DksA is a bacterial transcription factor that binds RNA polymerase. The site considered here is mostly helical and rich in charged side chains, and the binder was a nanobody.

Target sequence: MNQRQLRSIKKLLAAQRQELLAEAERTVVRMHTAAQNFADPTDRASLESDRNATLRIRDRERKLLAKIDLALERISDGTYGVCEECGEPISVDRLRARPVTTRCINCKAEQEAEERRKGNG

Starting nanobody: DVQLVESGGGLVQAGGSLRLSCAASGFADKPVNMYWGRQAPGKGREWVSDIAQLSQYKYYASSVKGRFTISRDNAKNTLYLQMNNLKPEDTALYYCVKEPMAGYVNQESVWGQGTQVTVSS

Here is the predicted structure of the unmutated complex.
């Protein structure tokens, strides 16, 4: 990949990162405000159920943020855009569509077939 | 159960056109993370076309750019691939893939069985 292509993908990753952080901030504010507004025990039980669901959403956002940060690190290290399994280049257009991709489509298909064999119960 | 069903393949003369469909059913999340791949006989899988998650911009492999057009009908949960000016090298099993939404890290990708496209000279 040339420097123009890397800079373009870095902008996409930074924008996605910024949006996830803003969404995480809104989630924390909602949880804090809701806890302050309810003192009734019945309302507290319902609020705790909602809080647990919200925390699971934050966990998913944190995992995606980690993938974005890893992709940004690979851009900095000069290793971005290479399949981590087979070492072949991933096309620039595929990376623009899904910037956190670390495997080519062939290796991705192999990985998921293996996971099905191991986890099939 | 979740599934992806491709249709619209067939035998066509070089220079001809086909329109592929990938119908998604049974998904609990929104059906927006879908893309096309293909596999020619005796060869590895090739990514073909995708719609970016954030920008909704459309991306194509260089081998099909200008000839293929991806589109999606959210009301029908269907992804389309309009293939024009087909060449014998476009002969392949065409399949769609649905990725889990960002933040749904515990879900696996879903792969369609594919629809055969054969381009004769």
């Amino acid at each position: 990949m040339n420097q123009r292509q890397l800079r373009s993908i870095k902008k996409l990753l930074a924008a996605q990162r910024q949006e996830l952080l803003a969404e995480a901030e809104r989630t924390v504010v909602r949880m804090h405000t809701a806890a302050q507004n309810f003192a009734d025990p019945t309302d507290r039980a319902s609020l705790e159920s909602d809080r647990n669901a919200t925390l699971r959403i934050r966990d998913r956002e944190r995992k995606l943020l980690a993938k974005i940060d890893l992709a940004l690190e690979r851009i900095s290290d000069g290793t971005y855009g290479v399949c981590e399994e087979c070492g072949e280049p991933i096309s620039v257009d595929r990376l623009r569509a899904r910037p956190v991709t670390t495997r080519c489509i062939n290796c991705k298909a192999e990985q998921e077939a293996e996971e099905r064999r191991k986890g099939n119960g | 159960d979740v599934q992806l069903v491709e249709s619209g393949g067939g035998l066509v003369q070089a220079g001809g056109s086909l329109r592929l469909s990938c119908a998604a059913s049974g998904f609990a999340d929104k059906p927006v993370n879908m893309y096309w791949g293909r596999q020619a006989p005796g060869k590895g899988r090739e990514w073909v076309s995708d719609i970016a998650q954030l920008s909704q911009y459309k991306y194509y492999a260089s081998s099909v750019k200008g000839r293929f057009t991806i589109s999606r009908d959210n009301a029908k949960n269907t992804l389309y691939l309009q293939m024009n000016n087909l060449k014998p090298e476009d002969t392949a099993l065409y399949y769609c893939v649905k990725e889990p939404m960002a933040g749904y890290v515990n879900q696996e990708s879903v792969w369609g069985q594919g629809t055969q496209v054969t381009v004769s000279s």

Every structure and outcome below was predicted by computation, and none was measured. Numbering runs sequentially along each chain rather than following an antibody scheme.

In the starting model, the nanobody's framework residues W47, Y95 and W111 gathered around target I105. Binder Y35 and D50 met target R98, while CDR3 stretched from target K63 and L64 to K108, E112 and R116. Each trial was built on the incumbent, the best design so far, and judged against it.

## Trial 1: Polar swaps in CDR3

E99→S/V105→D/N106→D came out behind the start in the prediction. Binder E99 had formed a salt bridge with target K108, binder V105 had rested against target K63, and binder N106 had no regular partner. The variant could not be placed reliably. Losing the bridge may have mattered, but the swaps were not tested separately.

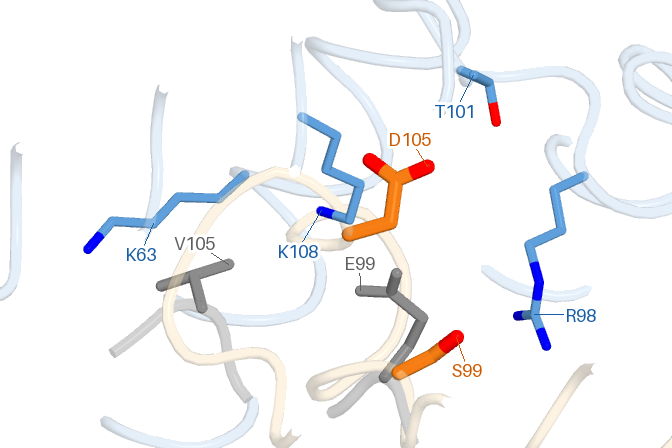
V105→D and E99→S overlaid on the earlier pose near target K63, R98 and K108, with old side chains gray, new ones orange and target residues blue. Throughout, dashed lines are the polar contacts of just the one model drawn; some don't hold up in repeat predictions, and the text doesn't count them.

## Trial 2: A ring at 52

A52→F was predicted to bind more weakly. The alanine had only grazed target A97, and with phenylalanine no dependable binding mode emerged. There was probably too little room for a ring.

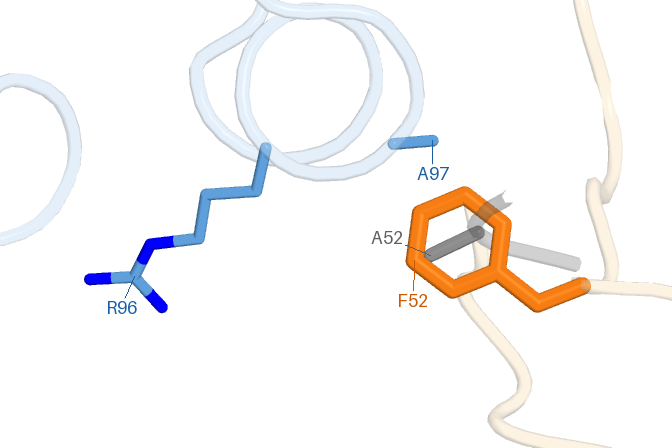
A52→F overlaid on the earlier pose beside target R96 and A97.

## Trial 3: Arginine at 109

With S109→R, the design fell behind in the prediction. Serine had hydrogen-bonded to target E112. Arginine could in principle pair with that glutamate, but the complex became uncertain, perhaps because a long, positive side chain fitted badly beside target K108.

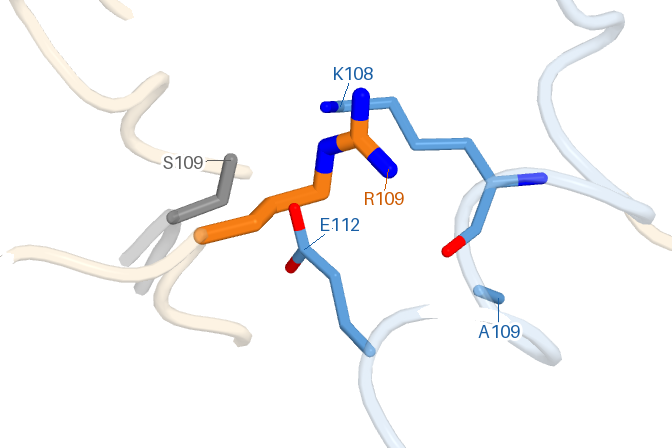
S109→R on the earlier pose, with target K108, A109 and E112.

## Trial 4: Glutamine at 35

Y35→Q weakened predicted binding. This CDR1 tyrosine had lain against target R98, and the variant found no convincing placement. An aromatic ring offers arginine a broad, flat face, which flexible glutamine presumably could not replace.

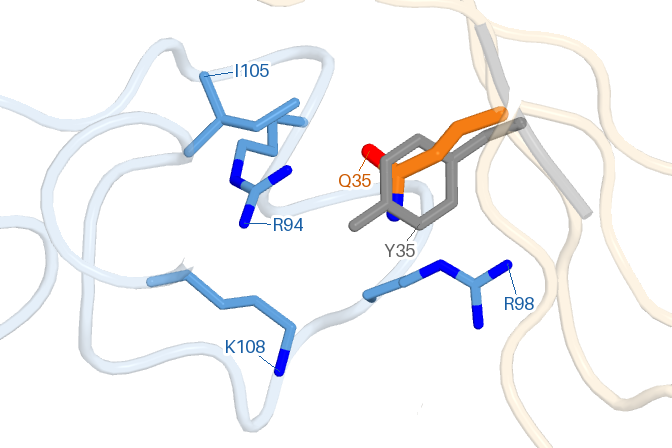
Y35→Q on the earlier pose, among target R94, R98, I105 and K108.

## Trial 5: Leucine at 108

E108→L came out far ahead in the prediction and became the incumbent. The CDR3 glutamate had made a salt bridge with target R116, whereas leucine packed along target E112, E115 and R116. Elsewhere, binder A52 settled against target A97, binder Y104 reached target R60, and binder S109 gained a hydrogen bond to target K108.

Charged residues have hydrocarbon stems, and leucine likely used them as a packing surface. The swap also removed a negative charge from beside two target glutamates, which may have outweighed the lost bridge.

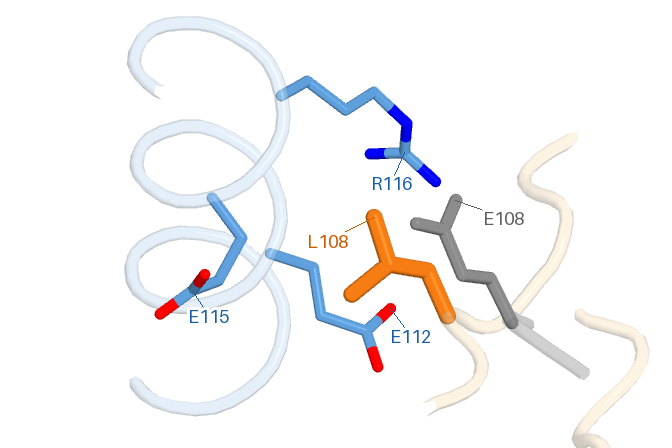
E108→L against target E112, E115 and R116.

## Trial 6: Positions 34, 54 and 99

M34→A/L54→F/E99→D was predicted to bind far more weakly. Binder position 34 stayed at the fringe of target R98, and F54 failed to keep leucine's hold on target A15 and Q16. The shorter acid at 99 bridged to target R98 instead of K108. Binder Y35 picked up target I105, but binder A52, Y95 and A102 lost their packing, suggesting that the whole interface had shifted.

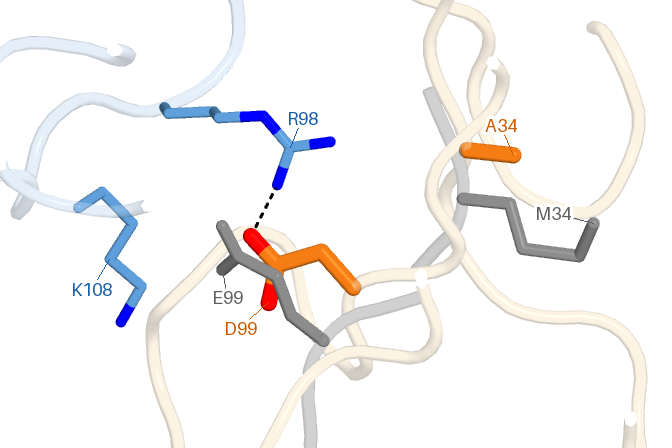
E99→D and M34→A with target R98 and K108.

## Trial 7: Positions 34, 54 and 104

M34→A/L54→F/Y104→D was predicted to bind more tightly, and these swaps joined L108 in the incumbent. Binder A34 remained marginal, while F54 now covered target A15, Q16 and E19. In CDR3, a salt bridge to target R60 replaced the tyrosine's hydrogen bond and packing on that residue. Either the charge pair or the ring's wider reach could have helped.

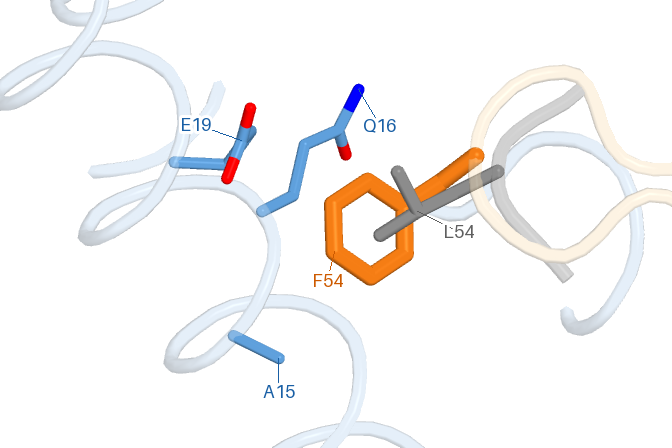
L54→F beside target A15, Q16 and E19.

## Trial 8: Positions 52, 108 and 109

The prediction put A52→N/L108→Y/S109→D far behind. Binder A52 had fitted against target A97, binder L108 had lain along the helix carrying target E112, and binder S109 had hydrogen-bonded to target K108 and E112. No trustworthy pose remained. Extra bulk and an acid facing target E112 are both plausible causes.

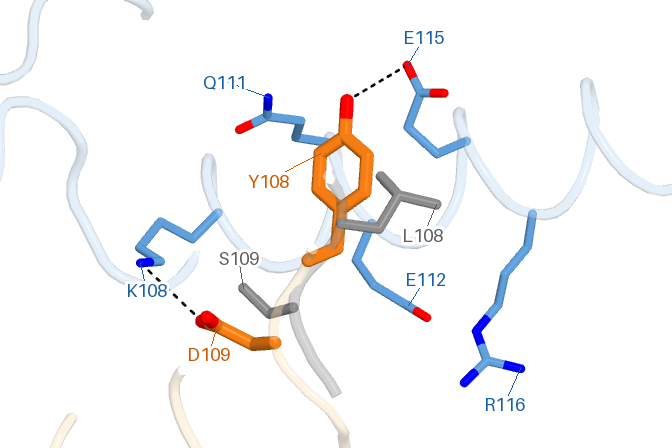
S109→D and L108→Y with target K108, E112, E115 and R116.

## Trial 9: Positions 59, 104 and 109

Y59→D/D104→I/S109→E gave much weaker predicted binding. In CDR2, Y59 had covered target D93, R96 and A97. The swaps removed that ring, the charge paired with target R60 and the serine bonded to target E112. The new geometry was unresolved, though acids near target D93 and E112 would be expected to meet repulsion.

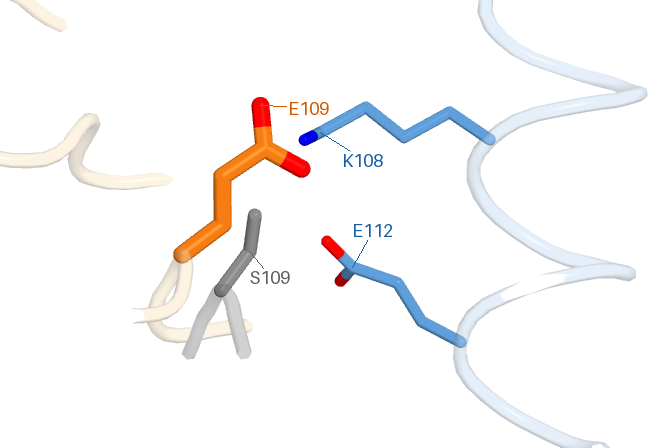
S109→E overlaid on the earlier pose near target K108 and E112.

## Trial 10: Aspartate at 99

On its own, E99→D landed far behind the incumbent in the prediction. As in trial 6, the acid left target K108 for R98. Binder Y35 gained packing on target I105, and binder S62 a backbone hydrogen bond to target D93. However, binder N33, F54 and Y59 lost contact with target R98, Q16 and D93, respectively. In this background, removing a single methylene apparently drew the nanobody into a poorer fit.

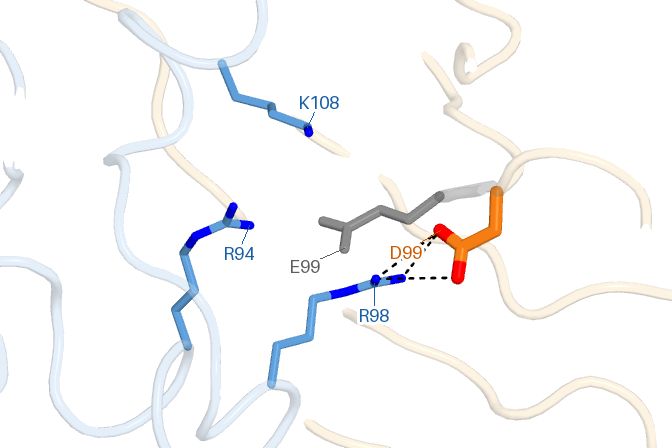
E99→D among target R94, R98 and K108.

## Trial 11: Tryptophan at 102

A102→W finished about level in the prediction, so the incumbent kept alanine. The small CDR3 side chain had touched target R60 and K63, while tryptophan lay against target L64, K67 and V100. There seemed to be room for bulk, but exchanging one patch for another brought no clear benefit.

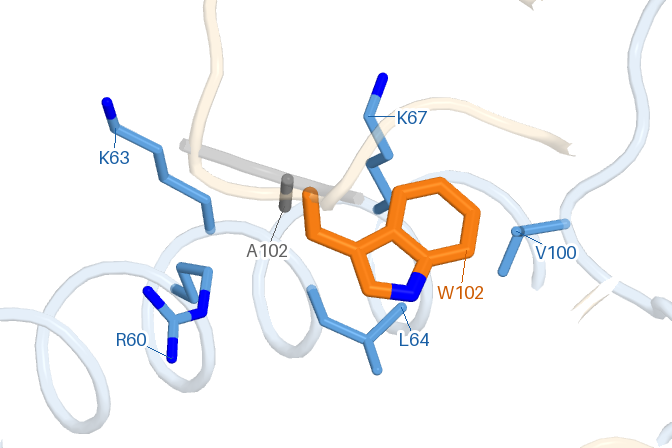
A102→W with target R60, K63, L64, K67 and V100.

## Trial 12: Hydrophobic swaps

Predicted binding dropped sharply with F54→I/E99→F/D104→I. The incumbent's acids had paired with target K108 and R60, and its F54 ring had lain over target Q16. The variant had no credible placement. Hydrophobic side chains cannot form those salt bridges, a likely cost, although the swap at 54 may have contributed.

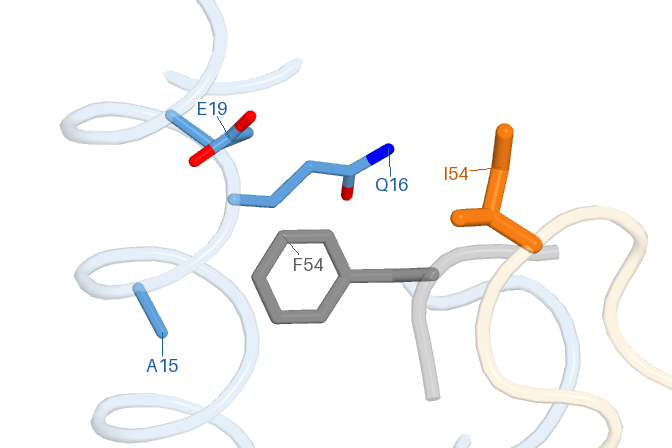
F54→I on the earlier pose, beside target A15, Q16 and E19.

## Trial 13: Positions 31, 101 and 109

P31→F/M101→G/S109→K trailed by a wide margin in the prediction. Binder P31 had made no lasting contact, M101 had leaned on target R60, and binder S109 had bonded to target K108 and E112. With no settled pose to inspect, one can only suggest that lysine fitted poorly, like arginine before it, or that removing proline and adding glycine loosened the loops.

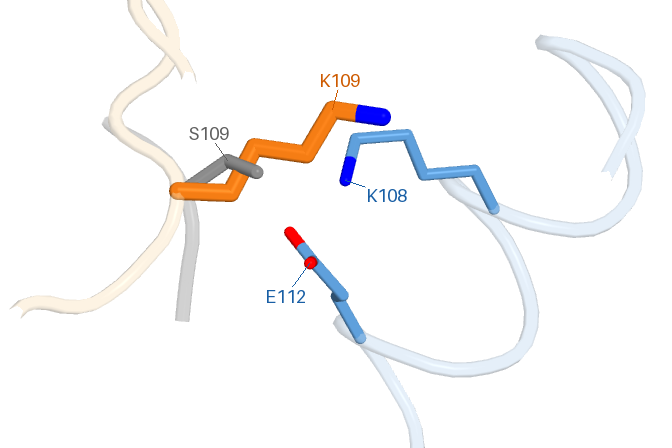
S109→K overlaid on the earlier pose by target K108 and E112.

## Trial 14: Positions 59, 104 and 108

Y59→F/D104→S/L108→I was predicted to bind much more weakly. These modest changes removed a hydroxyl near target D93, took away the charge facing target R60, and moved the branch point of the side chain lying on target E112 and E115. The complex could no longer be modelled with confidence, so the contacts do not show which mattered.

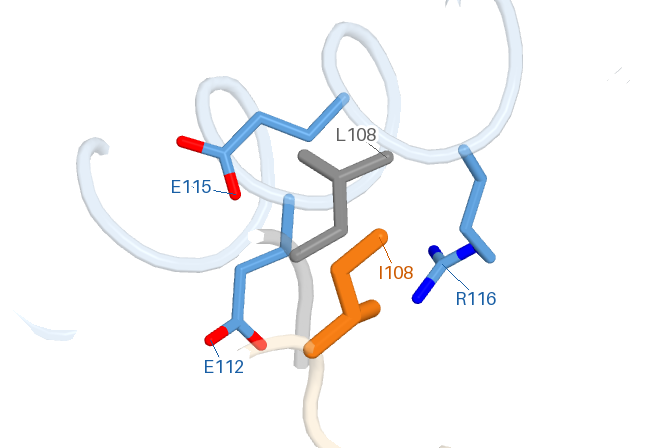
L108→I beside target E112, E115 and R116.

## Trial 15: Positions 54, 59 and 103

F54→V/Y59→L/G103→A came out far behind in the prediction. Valine lost the ring's contacts around target Q16, leucine kept tyrosine's partners, and alanine reached target R60 where glycine had only brushed target D59 and K63. Binder Y35 and E99 engaged target R94, while binder Y95 came off target I105. The new contacts may therefore have reflected a less favorable seating.

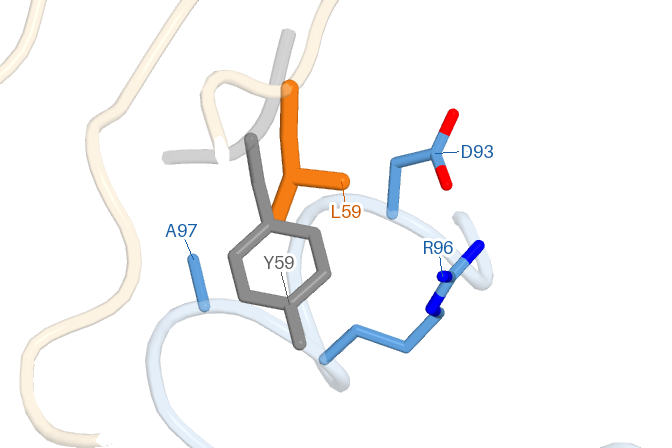
Y59→L against target D93, R96 and A97.

## Trial 16: Charges at 50, 99 and 101

For D50→R/E99→Q/M101→D, the prediction was far weaker binding. Binder D50 and E99 had formed salt bridges with target R98 and K108, and binder M101 had packed against target R60. The variant's position was left undefined. Reversing one acid and neutralizing the other probably spoiled the match to this basic patch.

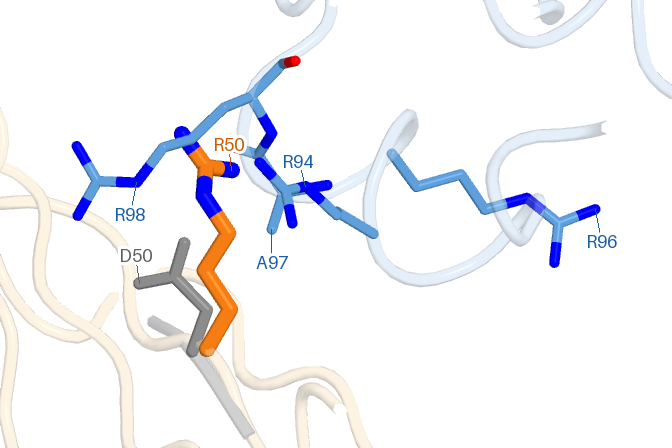
D50→R on the earlier pose, near target R94, R96, A97 and R98.

## Trial 17: Positions 54, 55 and 99

F54→T/S55→T/E99→D came out ahead in the prediction and became the incumbent. Binder T54 only skimmed target Q16, giving up the ring's packing, and binder position 55 had no consistent contact before or after. This time D99 kept the salt bridge to target K108.

In trials 6 and 10, where aspartate had moved to target R98, the binder carried F54. A smaller residue there may have let the nanobody sit so that the shorter acid reached target K108. The contacts alone do not explain the gain, and no single swap can take the credit.

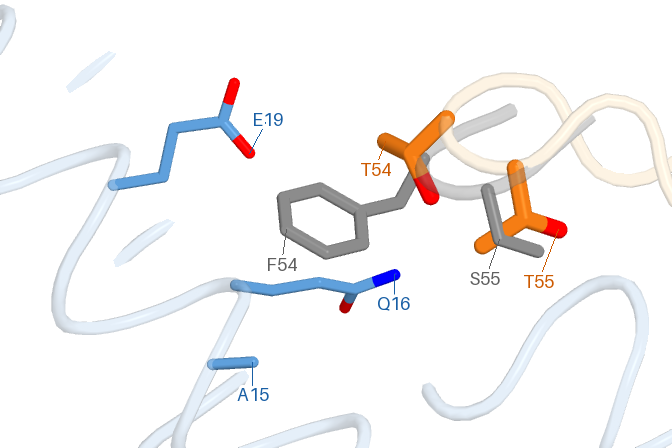
F54→T and S55→T near target A15, Q16 and E19.

## The resulting design

The trial 17 variant was the best overall, far ahead of the start in the prediction and with a confidently modelled interface. It carried M34→A/L54→T/S55→T/E99→D/Y104→D/E108→L.

Final nanobody: DVQLVESGGGLVQAGGSLRLSCAASGFADKPVNAYWGRQAPGKGREWVSDIAQTTQYKYYASSVKGRFTISRDNAKNTLYLQMNNLKPEDTALYYCVKDPMAGDVNQLSVWGQGTQVTVSS

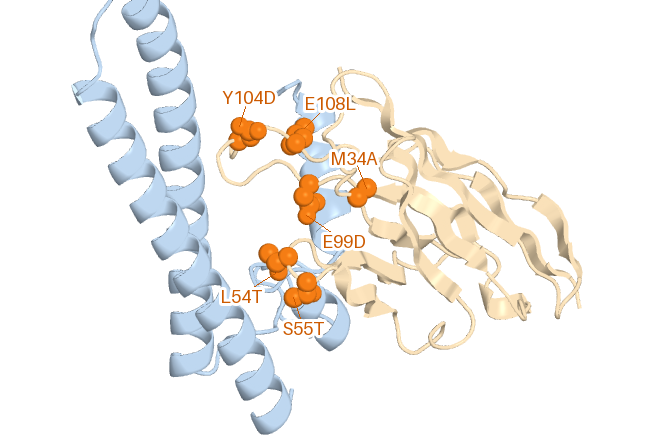
The final complex, with DksA pale blue, the nanobody pale orange and side chains that differ from the start as orange spheres.

## What DksA wants from a binder

The predictions favor leucine at binder 108, packed on the stems of target E112 and E115, the clearest gain from a single swap. Beside it they favor a small hydrogen-bonding serine at 109. The basic patch suits binder Y35 and D50 at target R98, plus an acid at binder 99 that stays paired with target K108. Whether aspartate served there depended on the accompanying swaps.

In CDR2, the favored designs kept a small A52 and an aromatic Y59 over target A97. Framework W47, Y95 and W111 surrounded target I105, though they were never varied. Binder position 102 tolerated bulk, and 54 did not need a ring. Binder D104 arrived in a favorable combination, but its bridge to target R60 was not among the final contacts.

The predictions argue against bulk at binder 52, losing the ring at 35 and arginine at 109. From combined swaps only, they also discourage other charged residues at 109, replacing Y59, and removing the acids at 50, 99 and 104.